The target is a bacterial protein annotated as "polyketide cyclase / dehydrase and lipid transport".

Target sequence: MNRVIFTIIGIILATNTMAGPFTYDIQQAGYDFDQYDLKGEATYEIFIDEFQKFPWVEQVGKNTGGSEPTISVKNKESKIDYWVSVIGKPNEYAYLVGIVQPKMVKSMFGLGKEKEVRWVSIYVAERQQTVEDTFKLYFAGKIPELNQELSRLPLFLEQEAR

Starting minibinder: MSEEESMKLLTAFIKGLNALIEIGVYFGLEAEDVYKAFDILLEEYKKIMPPEKNNILESIVEKKKKRLEEEMKKAQ

This is the structural model for those sequences.
Amino acid sequence: MNRVIFTIIGIILATNTMAGPFTYDIQQAGYDFDQYDLKGEATYEIFIDEFQKFPWVEQVGKNTGGSEPTISVKNKESKIDYWVSVIGKPNEYAYLVGIVQPKMVKSMFGLGKEKEVRWVSIYVAERQQTVEDTFKLYFAGKIPELNQELSRLPLFLEQEAR
Amino acid sequence: MSEEESMKLLTAFIKGLNALIEIGVYFGLEAEDVYKAFDILLEEYKKIMPPEKNNILESIVEKKKKRLEEEMKKAQ
């Protein structure tokens, strides 16, 4: 068999199997903070299916001593993560969305060099469509546009991420 | 009430709770006294928000109470 033929087939297969930089995991309500269901590769289409099928109503009603239910997407290239969780009760809840980005901050008491930390900004998204639209921007790599849309939402909390 | 008005009130509510946390930590207040201020703010916002928002407002206060305890522990 001609080596040129195998090279062409190999190129086609490589371009068809190229994975994106996104992975995702799920914390169920009541998990330990270090406990995750590792799901693997994420795309917007995979995320949307998972998000829409996730039992938010059942899990927001759980009385837990552990984590809140959360679907997290990580970008191993940009190091920018985006996640969705919930706040409220089964009959009335909103989403919390969090963007995690590298940020340069001063060391403790402002005395030393700046250090890079993971910085989380958490917003309230009352509509499912808001979550879906902002994740679309995230998967498209449109981070400035994502942050602009998030800035229109109520800011819940900003801090150094764990 | 419009969605825009609701988001503006929710933003002000959250900013108020965050400010109370900062005040409580800075002045070394007792957590219970800050909780009373939270509950006052909550009851005032329940009067002006649609009643279907009450569960969200209450849940926000509960999370902010937990954050207050964490911040006061760090300050000791």

All structures here are predictions, and every outcome was computed from them rather than measured.

## Step 1: Lys64

The first change put isoleucine in place of the binder's Lys64, a third-helix residue that lay against the target's Phe156 and hydrogen-bonded to its backbone. The variant underperformed the parent sequence in silico and was dropped. Isoleucine, which has no side-chain donor, only grazed Phe156. The binder's Asn18 picked up a bond to that backbone, apparently without making up the loss.

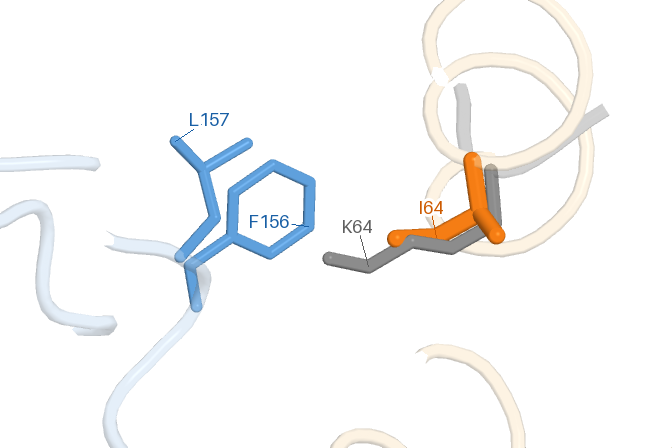
Isoleucine in place of Lys64 near Phe156 and Leu157, with the old side chain gray, the new one orange and target residues blue. These views use one predicted model apiece and draw its polar contacts as dashes; some don't hold up in repeat predictions, and the text doesn't count them.

## Step 2: Lys53 and Ile60

Tyrosine went in place of both Lys53, which formed a salt bridge with the target's Glu126, and Ile60, which touched its Ile87 and Phe156. The pair underperformed badly in silico. No reliable binding pose emerged, perhaps because of the lost charge, the added bulk or both.

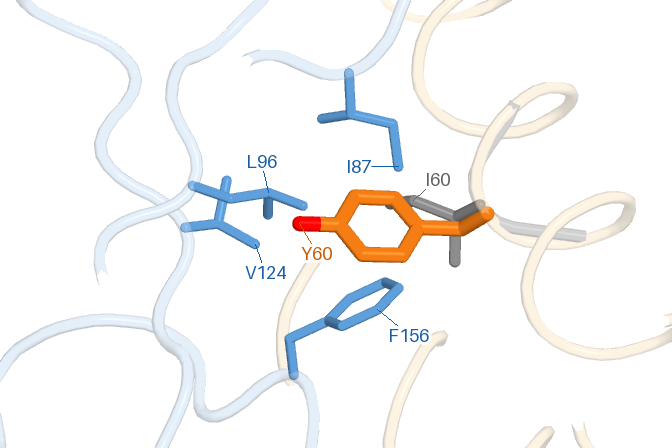
Tyrosine in place of Ile60, overlaid on the parent's pose, near the target's Ile87, Val124 and Phe156.

## Step 3: Glu3 and Ile56

Leucine in place of Glu3, a first-helix residue paired with the target's Arg127, came with proline in place of Ile56, which rested on the target's Glu92, Tyr93 and Ala94. This design fell far short in silico and could not be placed confidently. Proline disrupts helices, making it a plausible but unproven cause.

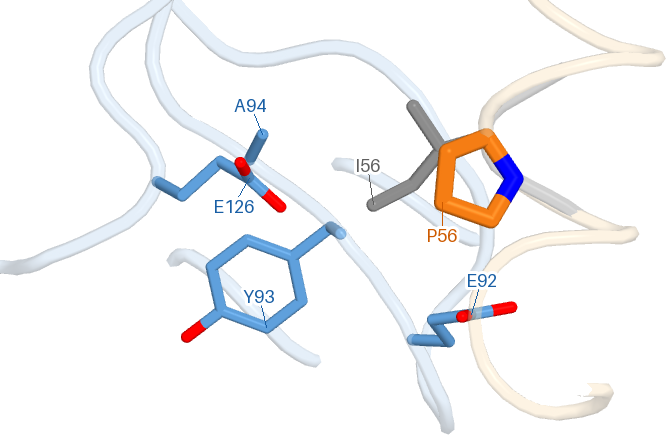
Proline in place of Ile56, overlaid on the parent's pose, beside the target's Glu92, Tyr93 and Ala94.

## Step 4: Lys53 and Lys64

This step put arginine in place of Lys53, the partner of the target's Glu126, and glutamate in place of Lys64, on its Phe156. Heavy underperformance followed in silico, with the pose left uncertain. Arginine kept the positive charge, whereas glutamate reversed it and could not donate a bond to the target's backbone, so suspicion leaned toward position 64.

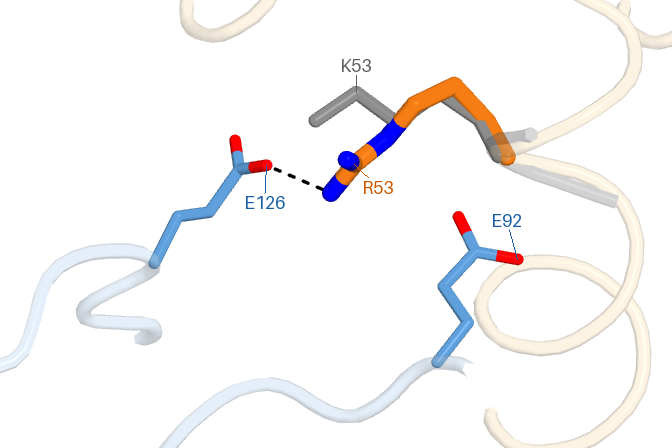
Arginine in place of Lys53, with the target's Glu92 and Glu126.

## Step 5: Glu52

Asparagine went in place of Glu52, a third-helix residue that just brushed the target's Glu92. It outperformed the parent sequence in silico and was carried forward. The contact stayed marginal, but removing a negative charge near another may have eased repulsion.

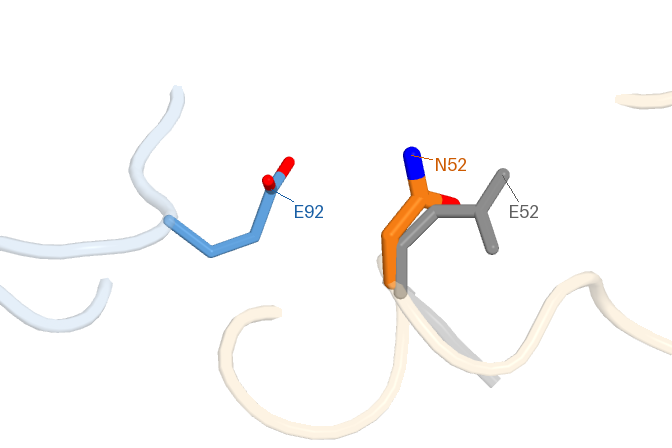
Asparagine in place of Glu52, near the target's Glu92.

## Step 6: Met7 and Lys63

Arginine in place of Met7, which lay on the target's Pro154, accompanied aspartate in place of Lys63, which touched its Ile87 and Phe156 and formed a salt bridge with its Glu68. In silico, the result underperformed severely. No dependable pose remained; a charge on a nonpolar patch and an acid facing Glu68 were both possible reasons.

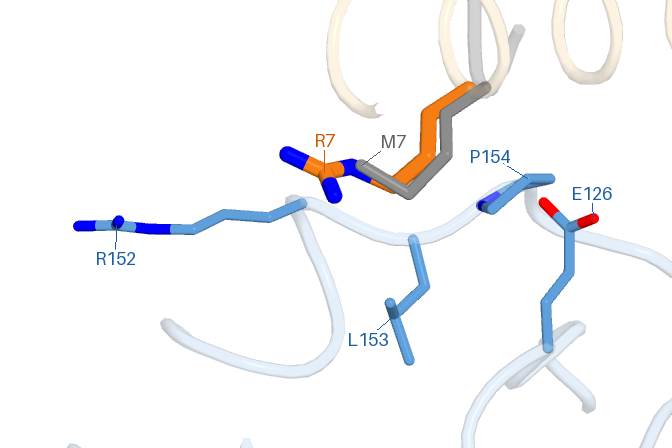
Arginine in place of Met7, near the target's Arg152 and Pro154.

## Step 7: Lys74

Near the binder's C-terminus, arginine went in place of Lys74, which sat close to the target's similarly charged Arg162. Performance in silico was about level, so the parent sequence stayed. The like charges remained neighbors, which probably explained the tie.

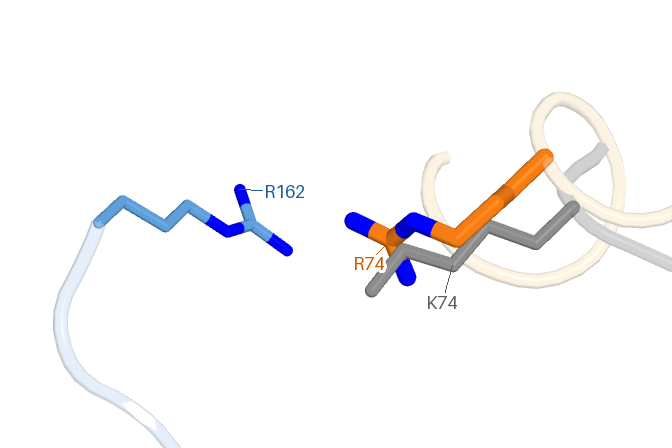
Arginine in place of Lys74, beside the target's Arg162.

## Step 8: Leu10 and Ile56

Glutamine went in place of Leu10, which touched the target's Val124 and Pro154, and valine in place of Ile56, then against its Glu92 and Tyr93. Together they underperformed in silico. Gln10 kept only Pro154, while Val56 traded Glu92 for Ala94. A polar side chain may have suited the Val124 patch poorly, though the changes were not separated.

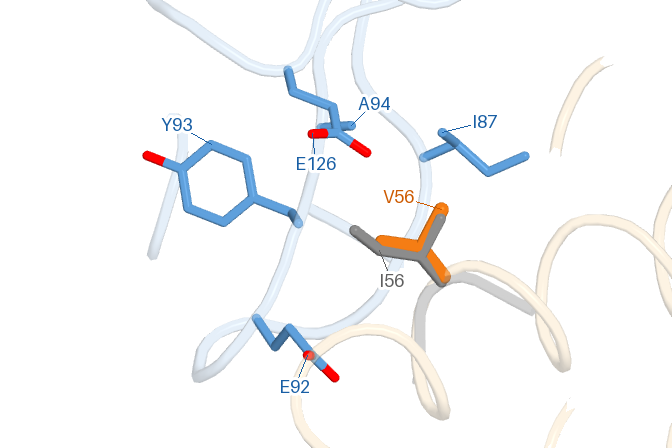
Valine in place of Ile56, beside the target's Glu92, Tyr93 and Ala94.

## Step 9: Asn55

Next came threonine in place of Asn55, which leaned on Lys89 and Glu92 in a target loop and hydrogen-bonded to Asn91. Outperforming in silico, this variant became the parent sequence. Threonine kept both packing partners and moved its hydrogen bond to Glu92, while the binder's Ser59 lost contact with the target's Ile87. The compact, branched side chain may have fitted the loop better.

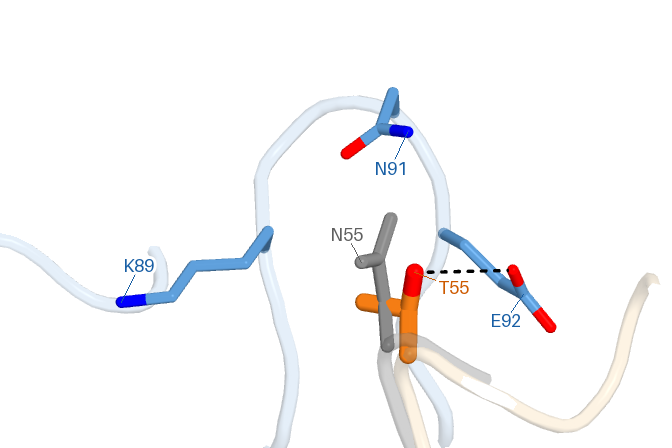
Threonine in place of Asn55, against the target's Lys89, Asn91 and Glu92.

## Step 10: Lys63 and Arg67

Asparagine in place of Lys63, which met the target's Glu68, Ile87 and Phe156, was combined with lysine in place of Arg67, which lay along its Leu157. The combination outperformed in silico and was kept. Asn63 retained only Phe156, while Lys67 held Leu157 and added a hydrogen bond to the target's Gln159. That bond may have helped, and the Glu68 salt bridge was evidently dispensable here.

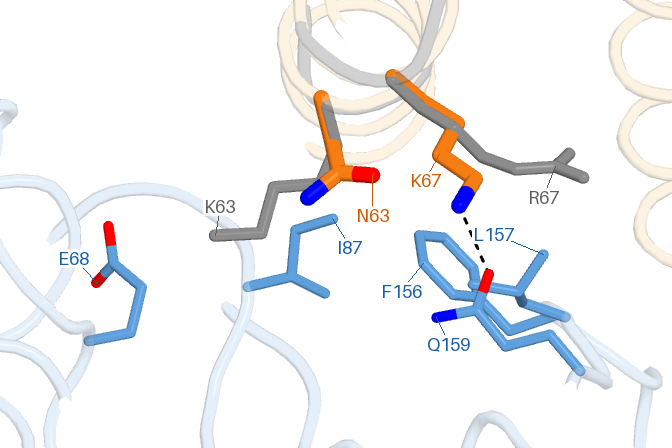
Asparagine in place of Lys63 and lysine in place of Arg67, near the target's Glu68, Phe156, Leu157 and Gln159.

## Step 11: Ile56 and Ser59

Tyrosine went in place of both Ile56, on the target's Glu92, Tyr93 and Ala94, and Ser59, against its Gly88. The variant trailed the parent sequence by a wide margin in silico. It found no convincing pose, possibly because the rings were too large where the helix ran close to the target.

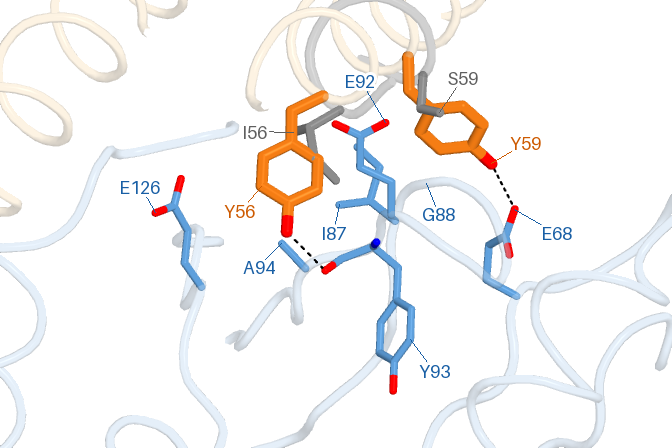
Tyrosines in place of Ile56 and Ser59, near the target's Gly88, Glu92, Tyr93 and Ala94.

## Step 12: Thr55

Serine went in place of Thr55, which touched the target's Lys89 and Glu92 and hydrogen-bonded to the latter. It underperformed in silico. Serine still met Glu92 but lost both the bond and Lys89, suggesting that threonine's methyl group helped seat the side chain.

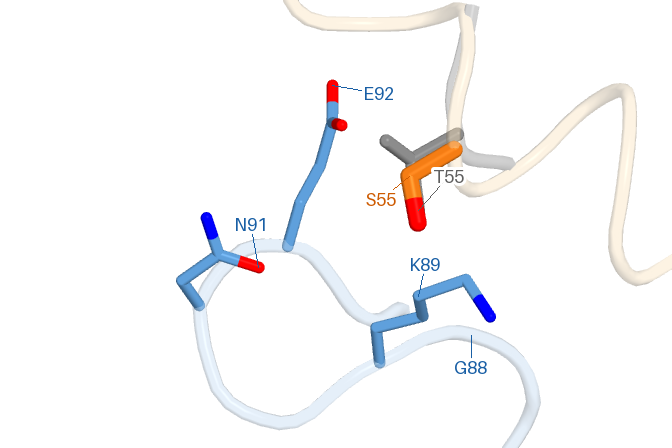
Serine in place of Thr55, by the target's Lys89 and Glu92.

## Step 13: Leu10 and Asn18

The first helix received threonine in place of Leu10, on the target's Val124 and Pro154, and glycine in place of Asn18, by then bonded to the target's Phe156 backbone. These changes underperformed by a long way in silico. Thr10 reached only Pro154, and Gly18 made no lasting contact. The binder's Ile14 gained the target's Leu155, and Ser59 shifted from Gly88 to Ile87. Lost packing, the missing bond and a glycine-loosened helix could all have contributed.

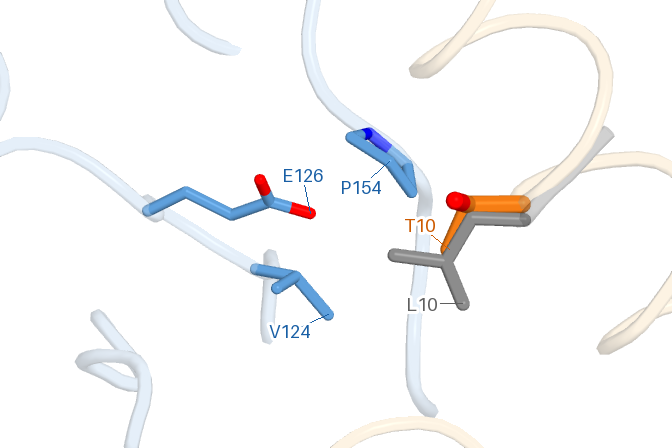
Threonine in place of Leu10, near the target's Val124 and Pro154.

## Step 14: Glu3 and Glu62

Leucine in place of Glu3, now scarcely reaching the target's Arg127, came with aspartate in place of Glu62, which had no consistent target contact. In silico, the design underperformed sharply and lacked a trustworthy pose. The contacts did not explain this, although both variants containing Leu3 fared similarly.

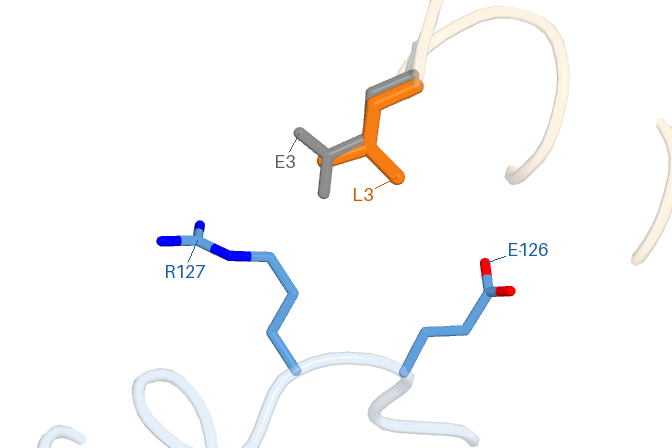
Leucine in place of Glu3, overlaid on the parent's pose, near the target's Glu126 and Arg127.

## Step 15: Ile14 and Lys66

Valine went in place of Ile14, which pressed on the target's Phe156, and arginine in place of Lys66, which had no regular target partner. A large drop followed in silico. Val14 still touched Phe156 and Arg66 remained unengaged, so the contacts offered no explanation, though the shorter valine may have packed less snugly.

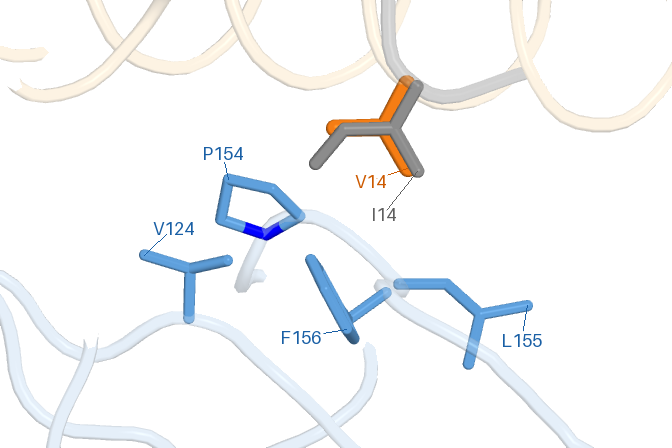
Valine in place of Ile14, near the target's Pro154, Leu155 and Phe156.

## Step 16: Lys67

Histidine went in place of Lys67, which lay on the target's Leu157 and bonded to its Gln159. The two designs performed about equally in silico, and lysine stayed. Histidine kept Leu157 but lost the bond, suggesting that the bond was not essential.

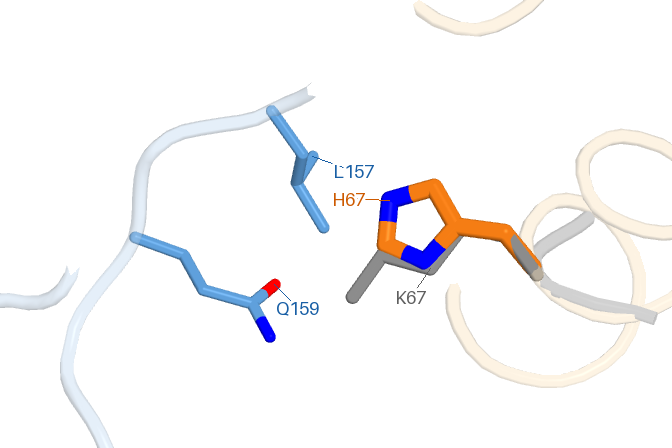
Histidine in place of Lys67, beside the target's Leu157 and Gln159.

## Step 17: Thr11 and Lys66

Alanine in place of Thr11, which touched the target's Pro154, was paired with arginine in place of the unengaged Lys66. This design outperformed the parent sequence in silico and was adopted. Ala11 still met Pro154, and Arg66 gained no stable contact. Alanine's small size and preference for helices may have helped, though neither change was tested alone. Arg66 appearing here also pointed toward Val14 as the problem in step 15.

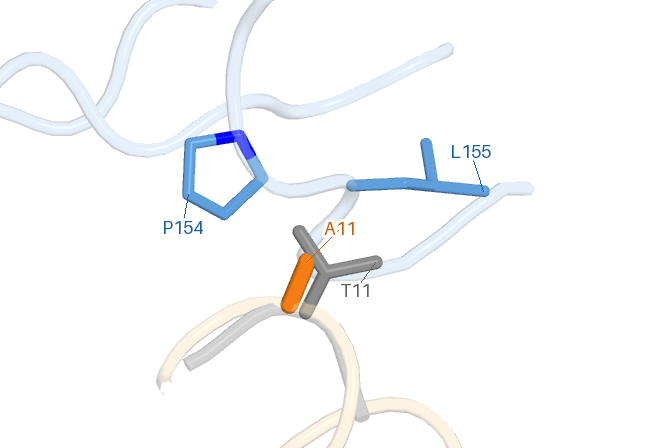
Alanine in place of Thr11, near the target's Pro154 and Leu155.

## The resulting design

The best design came from step 17: MSEEESMKLLAAFIKGLNALIEIGVYFGLEAEDVYKAFDILLEEYKKIMPPNKNTILESIVENKKRKLEEEMKKAQ

Carrying Ala11, Asn52, Thr55, Asn63, Arg66 and Lys67, it far outperformed the starting sequence in silico, with a confidently predicted interface.

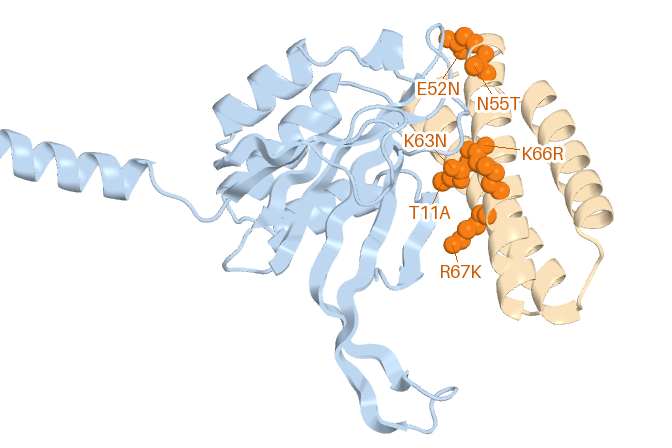
The final complex, with the target pale blue, the binder pale orange and side chains that differ from the start as orange spheres.

## What this target wants

The predictions favor a binder built around the target's Phe156, with Ile14 and Ile60 supplying hydrophobic packing, Asn63 alongside, and Asn18 and Lys64 hydrogen-bonding to its backbone. Nearby, they favor leucine at binder position 10 to cover Val124 and Pro154, a small alanine at 11, and a side chain at 67 that lies on Leu157.

Along the target's stretch from Gly88 to Tyr93, the models favor neutral Asn52, threonine over asparagine or serine at 55, and keeping Ile56 and the small Ser59, with Lys53 paired to the target's Glu126.

They disfavor isoleucine at 64. On the weaker evidence of paired changes, they also disfavor tyrosines or proline on the third helix's contact face, acids at 63 or 64, polar or shorter residues at 10 and 14, glycine at 18, arginine at 7 and leucine at 3.